The starting design is a nanobody that has no settled place on its target, a DUF1801 domain-containing protein from Myroides pelagicus. All structures and effects on binding described here come from prediction, with no laboratory measurement behind them.

Target sequence: MSELDNYYLKKEEPLRGCLLSLRKLILKQDKQVWETTKWGGPCFMYRNRMFCFLAIDKKSKNPYLLLVEGNRLTNPLLETGNRTRMKSYPVALEEDIAVVIVEEIIQEALALYWNGIVSTK

Starting nanobody: QVQLQESGGGLVQPGGSLRLSCAASGFISSINDMRWYRQAPGEEREFVAFIFRSSSSTNYADSVKGRFTISRDNGKNTLYLQMNSLKPEDTAVYFCVARLPSGTDSWGQGTQVTVSS

The two are predicted to dock like this:
Amino acid sequence: MSELDNYYLKKEEPLRGCLLSLRKLILKQDKQVWETTKWGGPCFMYRNRMFCFLAIDKKSKNPYLLLVEGNRLTNPLLETGNRTRMKSYPVALEEDIAVVIVEEIIQEALALYWNGIVSTK
Amino acid sequence: QVQLQESGGGLVQPGGSLRLSCAASGFISSINDMRWYRQAPGEEREFVAFIFRSSSSTNYADSVKGRFTISRDNGKNTLYLQMNSLKPEDTAVYFCVARLPSGTDSWGQGTQVTVSS
């Protein structure tokens, strides 16, 4: 069992199910997306570049997506908070995952890399 | 299985304007982004602009920012590129591109834009 699998499987429900669903949605968007561990949590890579983290807010205990190049994205559902580069999309545990919205956000972020706005060389 | 057809190219003087259209046909389902690329003679294809499904997220190559505007009419399945303040270096074949749900790109045949005095 990998370090990443342990990270997910040790969480309690409903958090575990939500994180596993988000993991699957992110990995499904492109064959060159892959997952590693950074700073103790899941980090999603496109080729050699980080593009998204999956994290848990310490206060609310809700998961959120953290988009590395968020400052290049204008999607109004993304939150800046105290960050200058990254933006977040919070996911409420008590609600169903808005799959279409999540997929759009992930693909919008990946488009920065597909189109060379963020270099992957 | 999306078929793309560009139109609106032509010859224009420096400082002029053109509006390119790209009509999409076939099975148009969840195309998440649409793009314009261009290719000058002897050069590789160059990114110009993209627009995402919601029309709220756009990005441009630095060379065209402020002069070109990408837009999308989802009701007509049509992508547009408004090109203002055209320069000779904008001369190229312009391609419409859609990223399919499979993760592959569908390309149009291209429309020629020539900026010459």

Residues are numbered sequentially along each chain, without an antibody numbering scheme. Each round mutates the baseline, the best design so far, and is compared with it.

What happens when S56R puts a long, positive side chain into CDR2? The predicted stability of the complex is essentially unchanged. The nanobody's position is uncertain with either serine or arginine, so the added charge has no identifiable partner. The start remains the baseline.

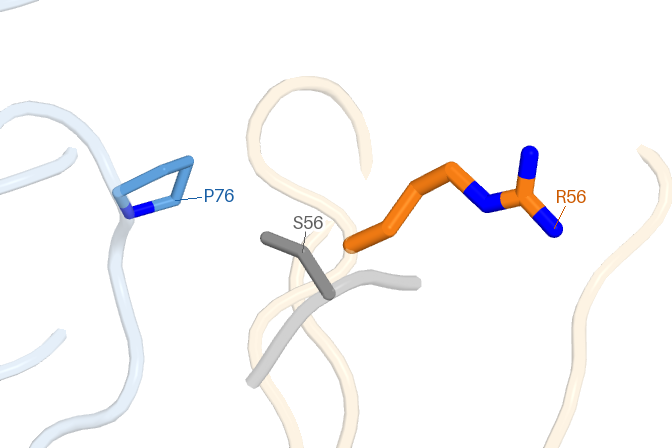
S56R near the target's Pro76, with the old side chain in gray, the new one in orange and target residues in blue. Only one of the repeated predictions is pictured each time, with dashes for its possible hydrogen bonds; the discussion ignores those that don't recur across predictions.

How does R35H, in CDR1, fare? It is predicted to destabilize the complex and is dropped. Histidine is shorter than arginine and mostly neutral, but with neither design reliably docked, no particular contact can be blamed.

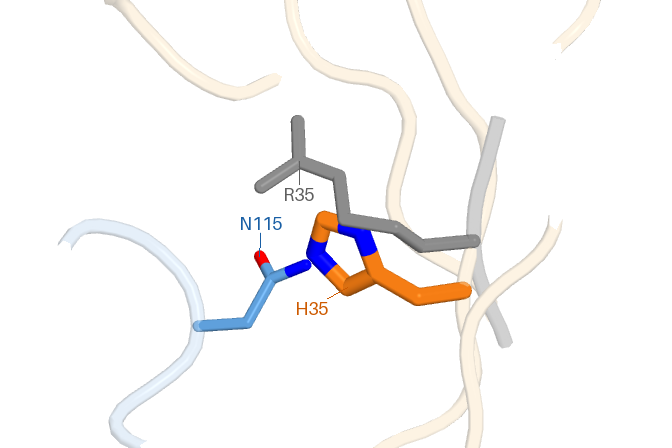
R35H with the target's Asn115.

What does R99I do in CDR3? Destabilization is predicted, so the nanobody keeps Arg99. A flexible, charged side chain gives way to a branched hydrocarbon, though the placement is too uncertain to show why that matters.

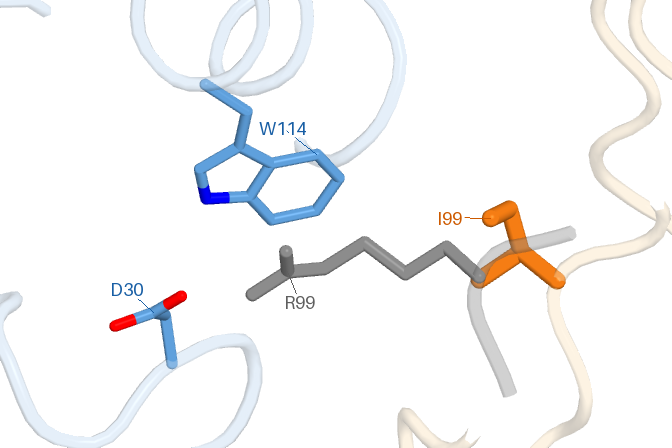
R99I with the target's Asp30 and Trp114.

How does a large aromatic residue do in CDR1, with R35W? This mutation is predicted to destabilize the complex. Tryptophan offers a broad surface but lacks arginine's charge and flexibility. There are still no dependable contacts to interpret, and the baseline stands.

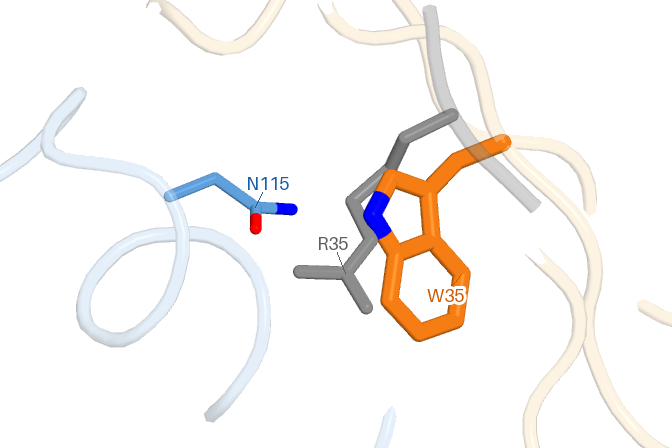
R35W with the target's Asn115.

What follows from making F52Y and R53K together in CDR2? The pair is predicted to destabilize the complex and is set aside. One mutation adds a hydroxyl to a ring and the other shortens a positive side chain. The nanobody remains unsettled, and their effects cannot be separated.

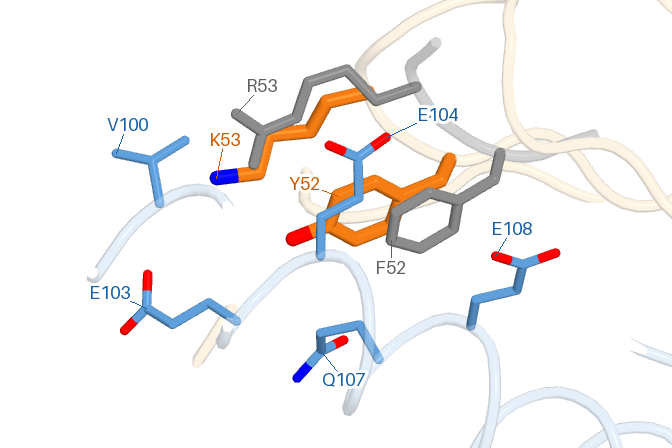
F52Y and R53K with the target's Val100, Glu103, Glu104, Gln107 and Glu108.

And if the pair is F52L and R53K? This combination is predicted to stabilize the complex, and it becomes the baseline. The nanobody now takes a defined position, with its Leu52 against the target's helical Glu108, while its Lys53 makes no consistent contact. Only position 52 differs from the previous round, so leucine suits it better than tyrosine, perhaps because a ring is too bulky. The gain over the start still belongs to both mutations together.

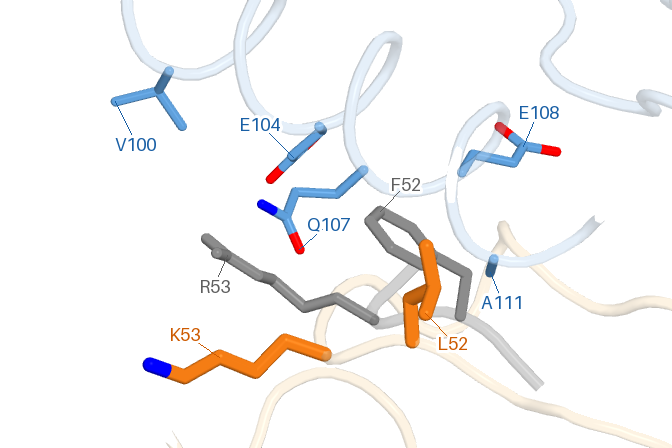
F52L and R53K with the target's Val100, Glu104, Gln107, Glu108 and Ala111.

What does L52M make of the same CDR2 position? It is predicted to stabilize the complex further and is carried forward. Where leucine rests only on the target's Glu108, methionine also reaches Glu104 and Gln107. A flexible, unbranched chain can plausibly lie along the hydrocarbon stems of these polar residues.

Nearby, the nanobody's Asn32 now packs against the target's Gln107, its Ser54 gains a backbone hydrogen bond to Glu104, and its Ser57 hydrogen-bonds to Glu108. Its Phe50 loses contact with the target's Asn115.

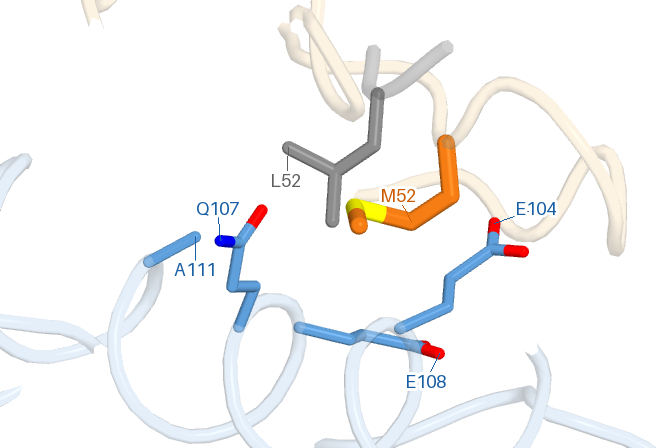
L52M with the target's Glu104, Gln107, Glu108 and Ala111.

What is the effect of N32R in CDR1? Strong destabilization is predicted, and the mutation is rejected. The nanobody's Asn32 both hydrogen-bonds to and rests against the target's Gln107, whereas the arginine variant has no reliable docking position. Despite the target's nearby glutamates, a compact amide seems to fit better than a long cation.

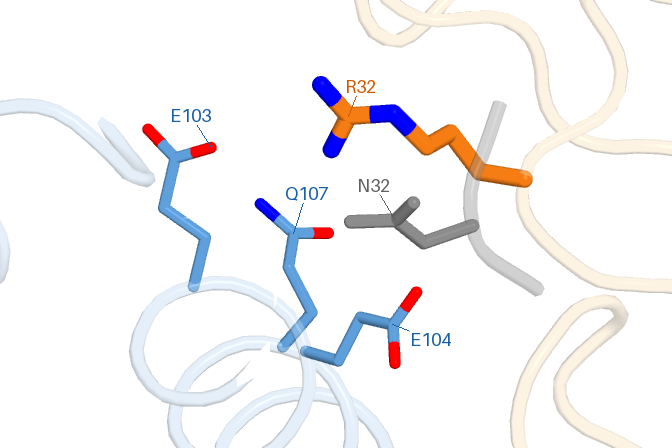
N32R with the target's Glu103, Glu104 and Gln107.

How do M52I in CDR2 and S102H in CDR3 perform together? They are predicted to destabilize the complex severely, so the baseline stays. The nanobody's Met52 spans the target's Glu104, Gln107 and Glu108, while its Ser102 only grazes Lys31. After the mutations, the placement is uncertain. Isoleucine's branching may prevent it from lying as methionine does, but histidine could also be responsible.

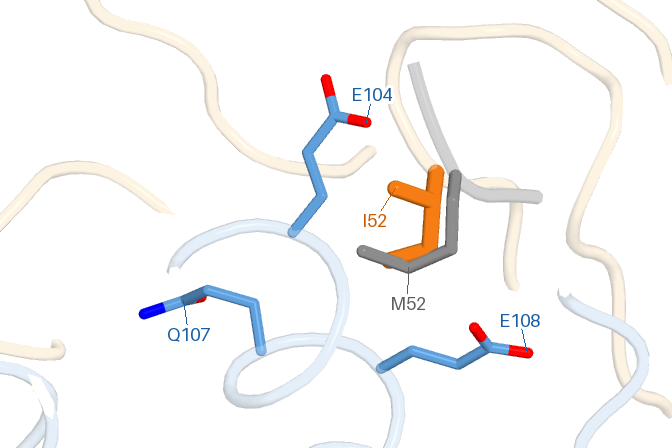
M52I with the target's Glu104, Gln107 and Glu108.

What comes of exchanging polar residues in CDR2 with S54N? The complex is predicted to be greatly destabilized, and serine is kept. The nanobody's Ser54 hydrogen-bonds to the target's Glu104 through both backbone and side chain. With asparagine, the defined binding mode disappears, suggesting that this close approach needs a very small side chain.

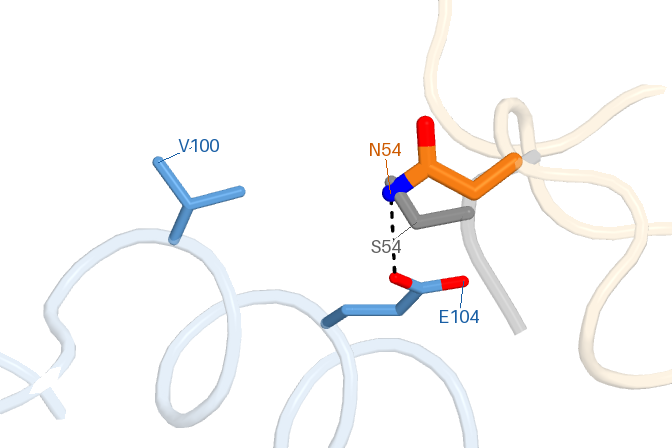
S54N with the target's Val100 and Glu104.

What about S54T in CDR2 combined with R99L in CDR3? A large destabilization is predicted, and neither is adopted. In the baseline, the nanobody's Ser54 bonds to the target's Glu104, and its Arg99 forms a salt bridge with Asp30 and leans on Trp114. The variant has no dependable placement. Threonine's extra methyl may crowd the site, and leucine cannot form a salt bridge, so either could account for the loss.

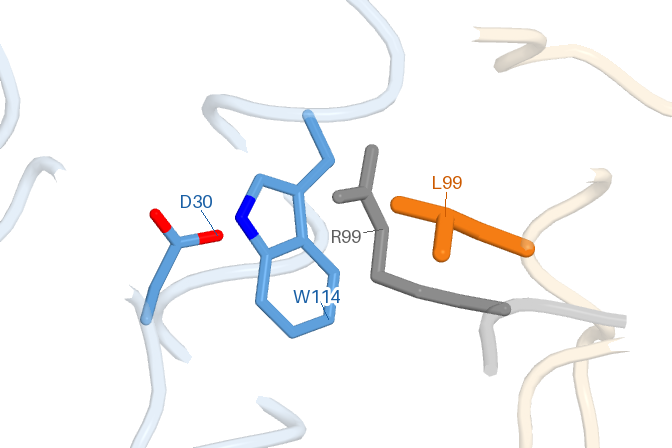
R99L with the target's Asp30 and Trp114.

What does reversing a CDR1 charge with R35E do? It is predicted to destabilize the complex sharply and is discarded. The nanobody's Arg35 hydrogen-bonds to the target's Asn115, but the glutamate variant finds no clear position. Since histidine and tryptophan also fare poorly here, arginine's combination of reach, charge and hydrogen-bond donors probably matters.

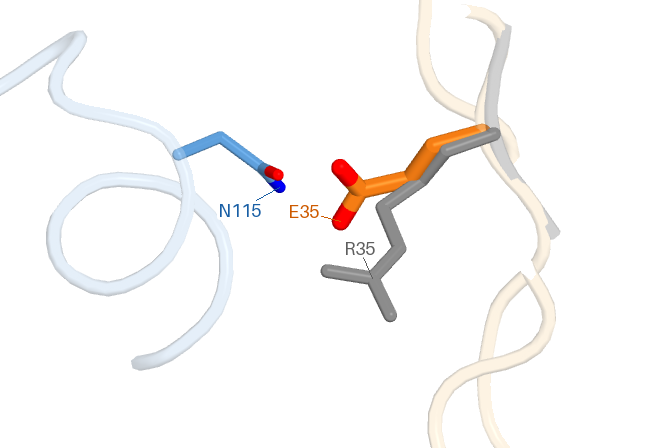
R35E with the target's Asn115, the variant overlaid on the earlier design's pose.

How does the complex respond to R35F in CDR1 with F50L in CDR2? It is predicted to be heavily destabilized, leaving the baseline in place. Phenylalanine cannot reproduce the hydrogen bond from the nanobody's Arg35 to the target's Asn115. Leucine offers less surface than the nanobody's Phe50, which covers the target's Ala111, Leu112 and Ile117. The variant no longer docks reliably, and this round cannot apportion the blame.

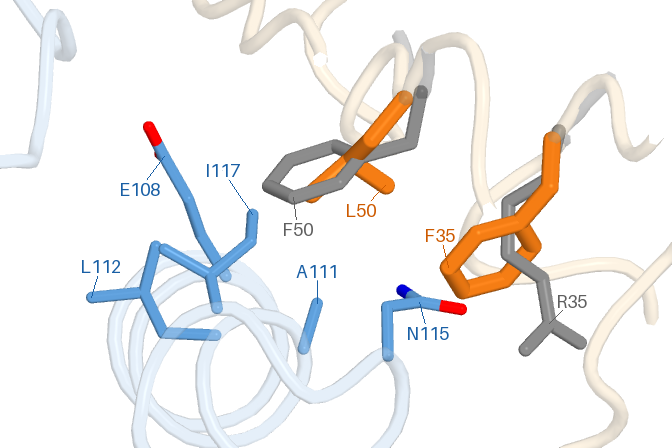
R35F and F50L with the target's Glu108, Ala111, Leu112, Asn115 and Ile117, the variant overlaid on the earlier design's pose.

Where do N32L in CDR1 and P101R in CDR3 lead? Together they are predicted to destabilize the complex greatly, and both are dropped. Leucine resembles the nanobody's Asn32 in size but cannot make its hydrogen bond to the target's Gln107. The nanobody's Pro101 has no regular contact, though it may shape its loop. Either mutation could explain why the docking becomes uncertain.

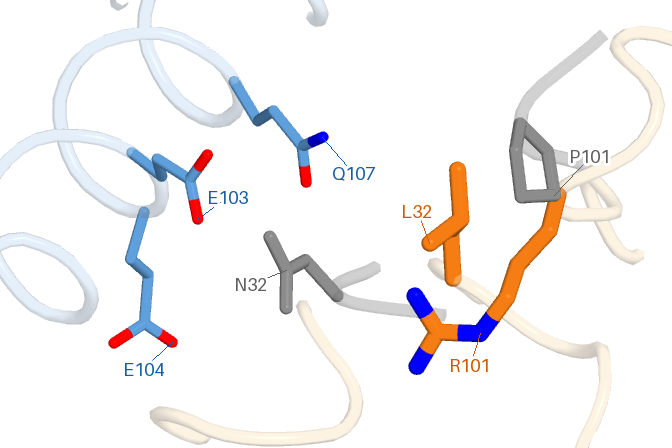
N32L and P101R with the target's Glu103, Glu104 and Gln107.

What happens with D33M in CDR1? It is predicted to stabilize the complex substantially and joins the baseline. The nanobody's Asp33 merely brushes the target's Ala111, Trp114 and Asn115, whereas methionine packs against Ala111 and Trp114. The likely benefit is that a nonpolar chain now covers a nonpolar patch, where a carboxylate would be costly to bury.

The nanobody's Phe50 also gains contact with the target's Glu108 while losing Leu112, and its Arg99 gains a hydrogen bond to the backbone of Gln29. Its Asn32 stops packing on the target's Gln107.

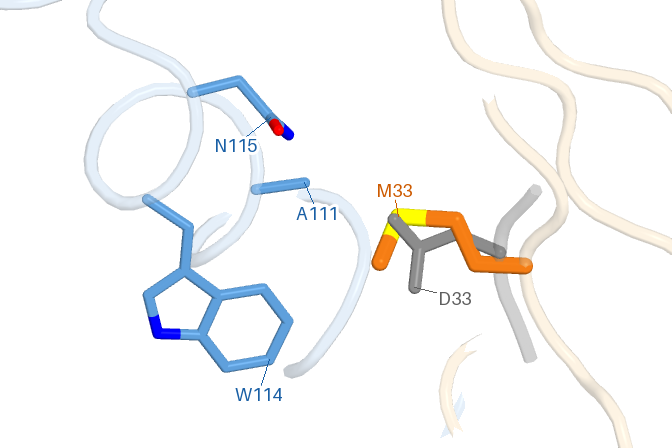
D33M with the target's Ala111, Trp114 and Asn115.

How does enlarging a CDR2 residue with S55Y turn out? Stabilization is predicted, and the tyrosine is carried forward. The nanobody's Ser55 only skims the target's Asn75, Pro76, Glu104 and Glu108. Tyrosine settles against Pro76 and Leu77 in a target loop, probably because its ring is large enough to cover these nonpolar side chains.

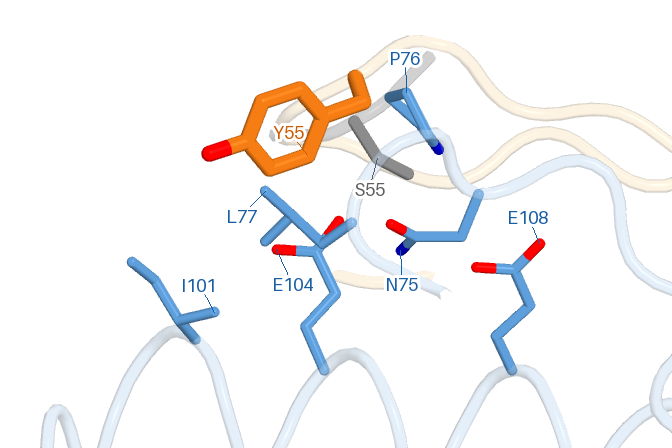
S55Y with the target's Asn75, Pro76, Leu77, Ile101, Glu104 and Glu108.

What does Y55P do at that position? It is predicted to destabilize the complex, so tyrosine stays. Proline contacts the target's Asn75 and Pro76 but gives up Leu77, and the nanobody's Lys53 loses a backbone hydrogen bond to the target's Glu104. Proline's shorter reach and constrained backbone may both contribute.

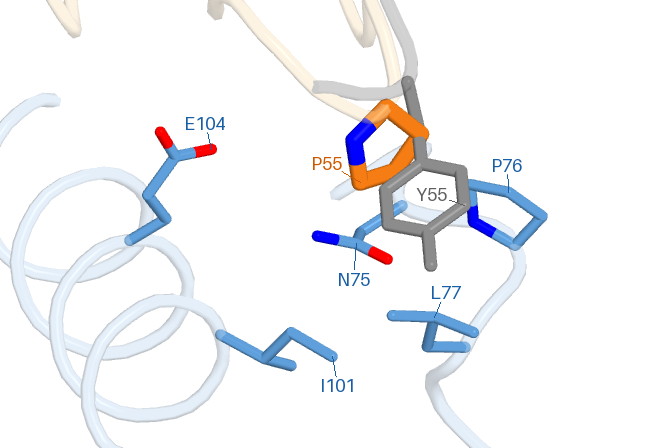
Y55P with the target's Asn75, Pro76, Leu77, Ile101 and Glu104.

What does F50L do by itself in CDR2? It is predicted to destabilize the complex strongly and is rejected. In this baseline, the nanobody's Phe50 lies across the target's Glu108, Ala111, Leu112 and Ile117, whereas leucine makes only glancing contact with Ala111 and Asn115. The nanobody's Met52 also loses the target's Gln107, and its Lys53 trades the backbone hydrogen bond to Glu104 for packing. The broad ring apparently both fills this patch and positions the rest of CDR2.

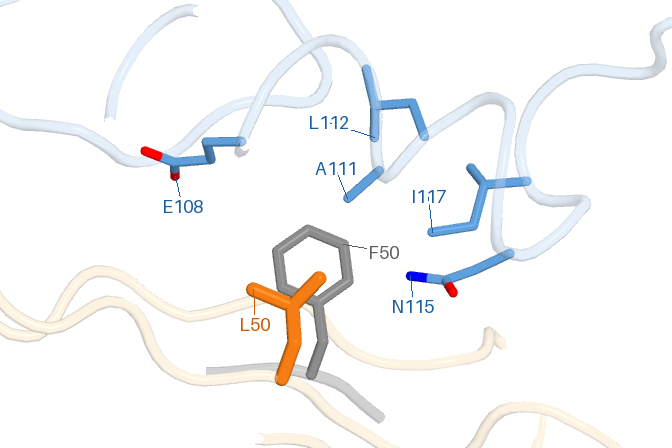
F50L with the target's Glu108, Ala111, Leu112, Asn115 and Ile117.

The best design overall carries D33M, F52M, R53K and S55Y. It is predicted to form a much more stable complex than the start, with a confidently modelled interface.

Final nanobody: QVQLQESGGGLVQPGGSLRLSCAASGFISSINMMRWYRQAPGEEREFVAFIMKSYSSTNYADSVKGRFTISRDNGKNTLYLQMNSLKPEDTAVYFCVARLPSGTDSWGQGTQVTVSS

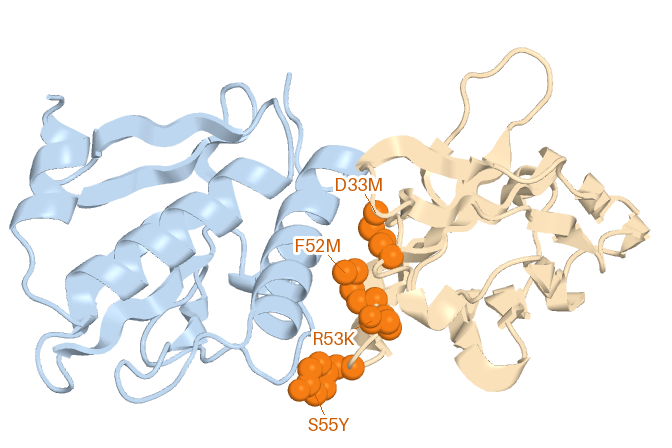
The final complex, with the target in pale blue, the nanobody in pale orange and side chains that differ from the start as orange spheres.

What does this target want from a binder? The predictions favor nonpolar coverage of its helical surface from Glu104 to Asn115 and the neighboring loops. On the nanobody, that means a broad aromatic ring at 50 over the target's Ala111, Leu112 and Ile117, and a flexible methionine at 52 along Glu104, Gln107 and Glu108. It also means methionine at 33 against the target's Ala111 and Trp114, and tyrosine at 55 against Pro76 and Leu77.

Around that packing, the predictions favor closely fitted polar groups. The nanobody's Asn32 bonds to the target's Gln107, its small Ser54 to Glu104 and its Arg35 to Asn115, while its Arg99 reaches Trp114 and the backbone of Gln29. Further contacts, untested by mutation, run from the nanobody's framework Tyr37 and Phe47 to the target's Asn115, and from its Ser57, Thr58 and Asn59 to the target's loop around Thr74.

The predictions argue against replacing the nanobody's Arg35 or Arg99, enlarging its Asn32 or Ser54, shrinking its Phe50, or placing tyrosine at 52, aspartate at 33 or proline at 55. Although the target's surface is rich in glutamate, no round that adds positive charge is predicted to help, and fit appears to count for more.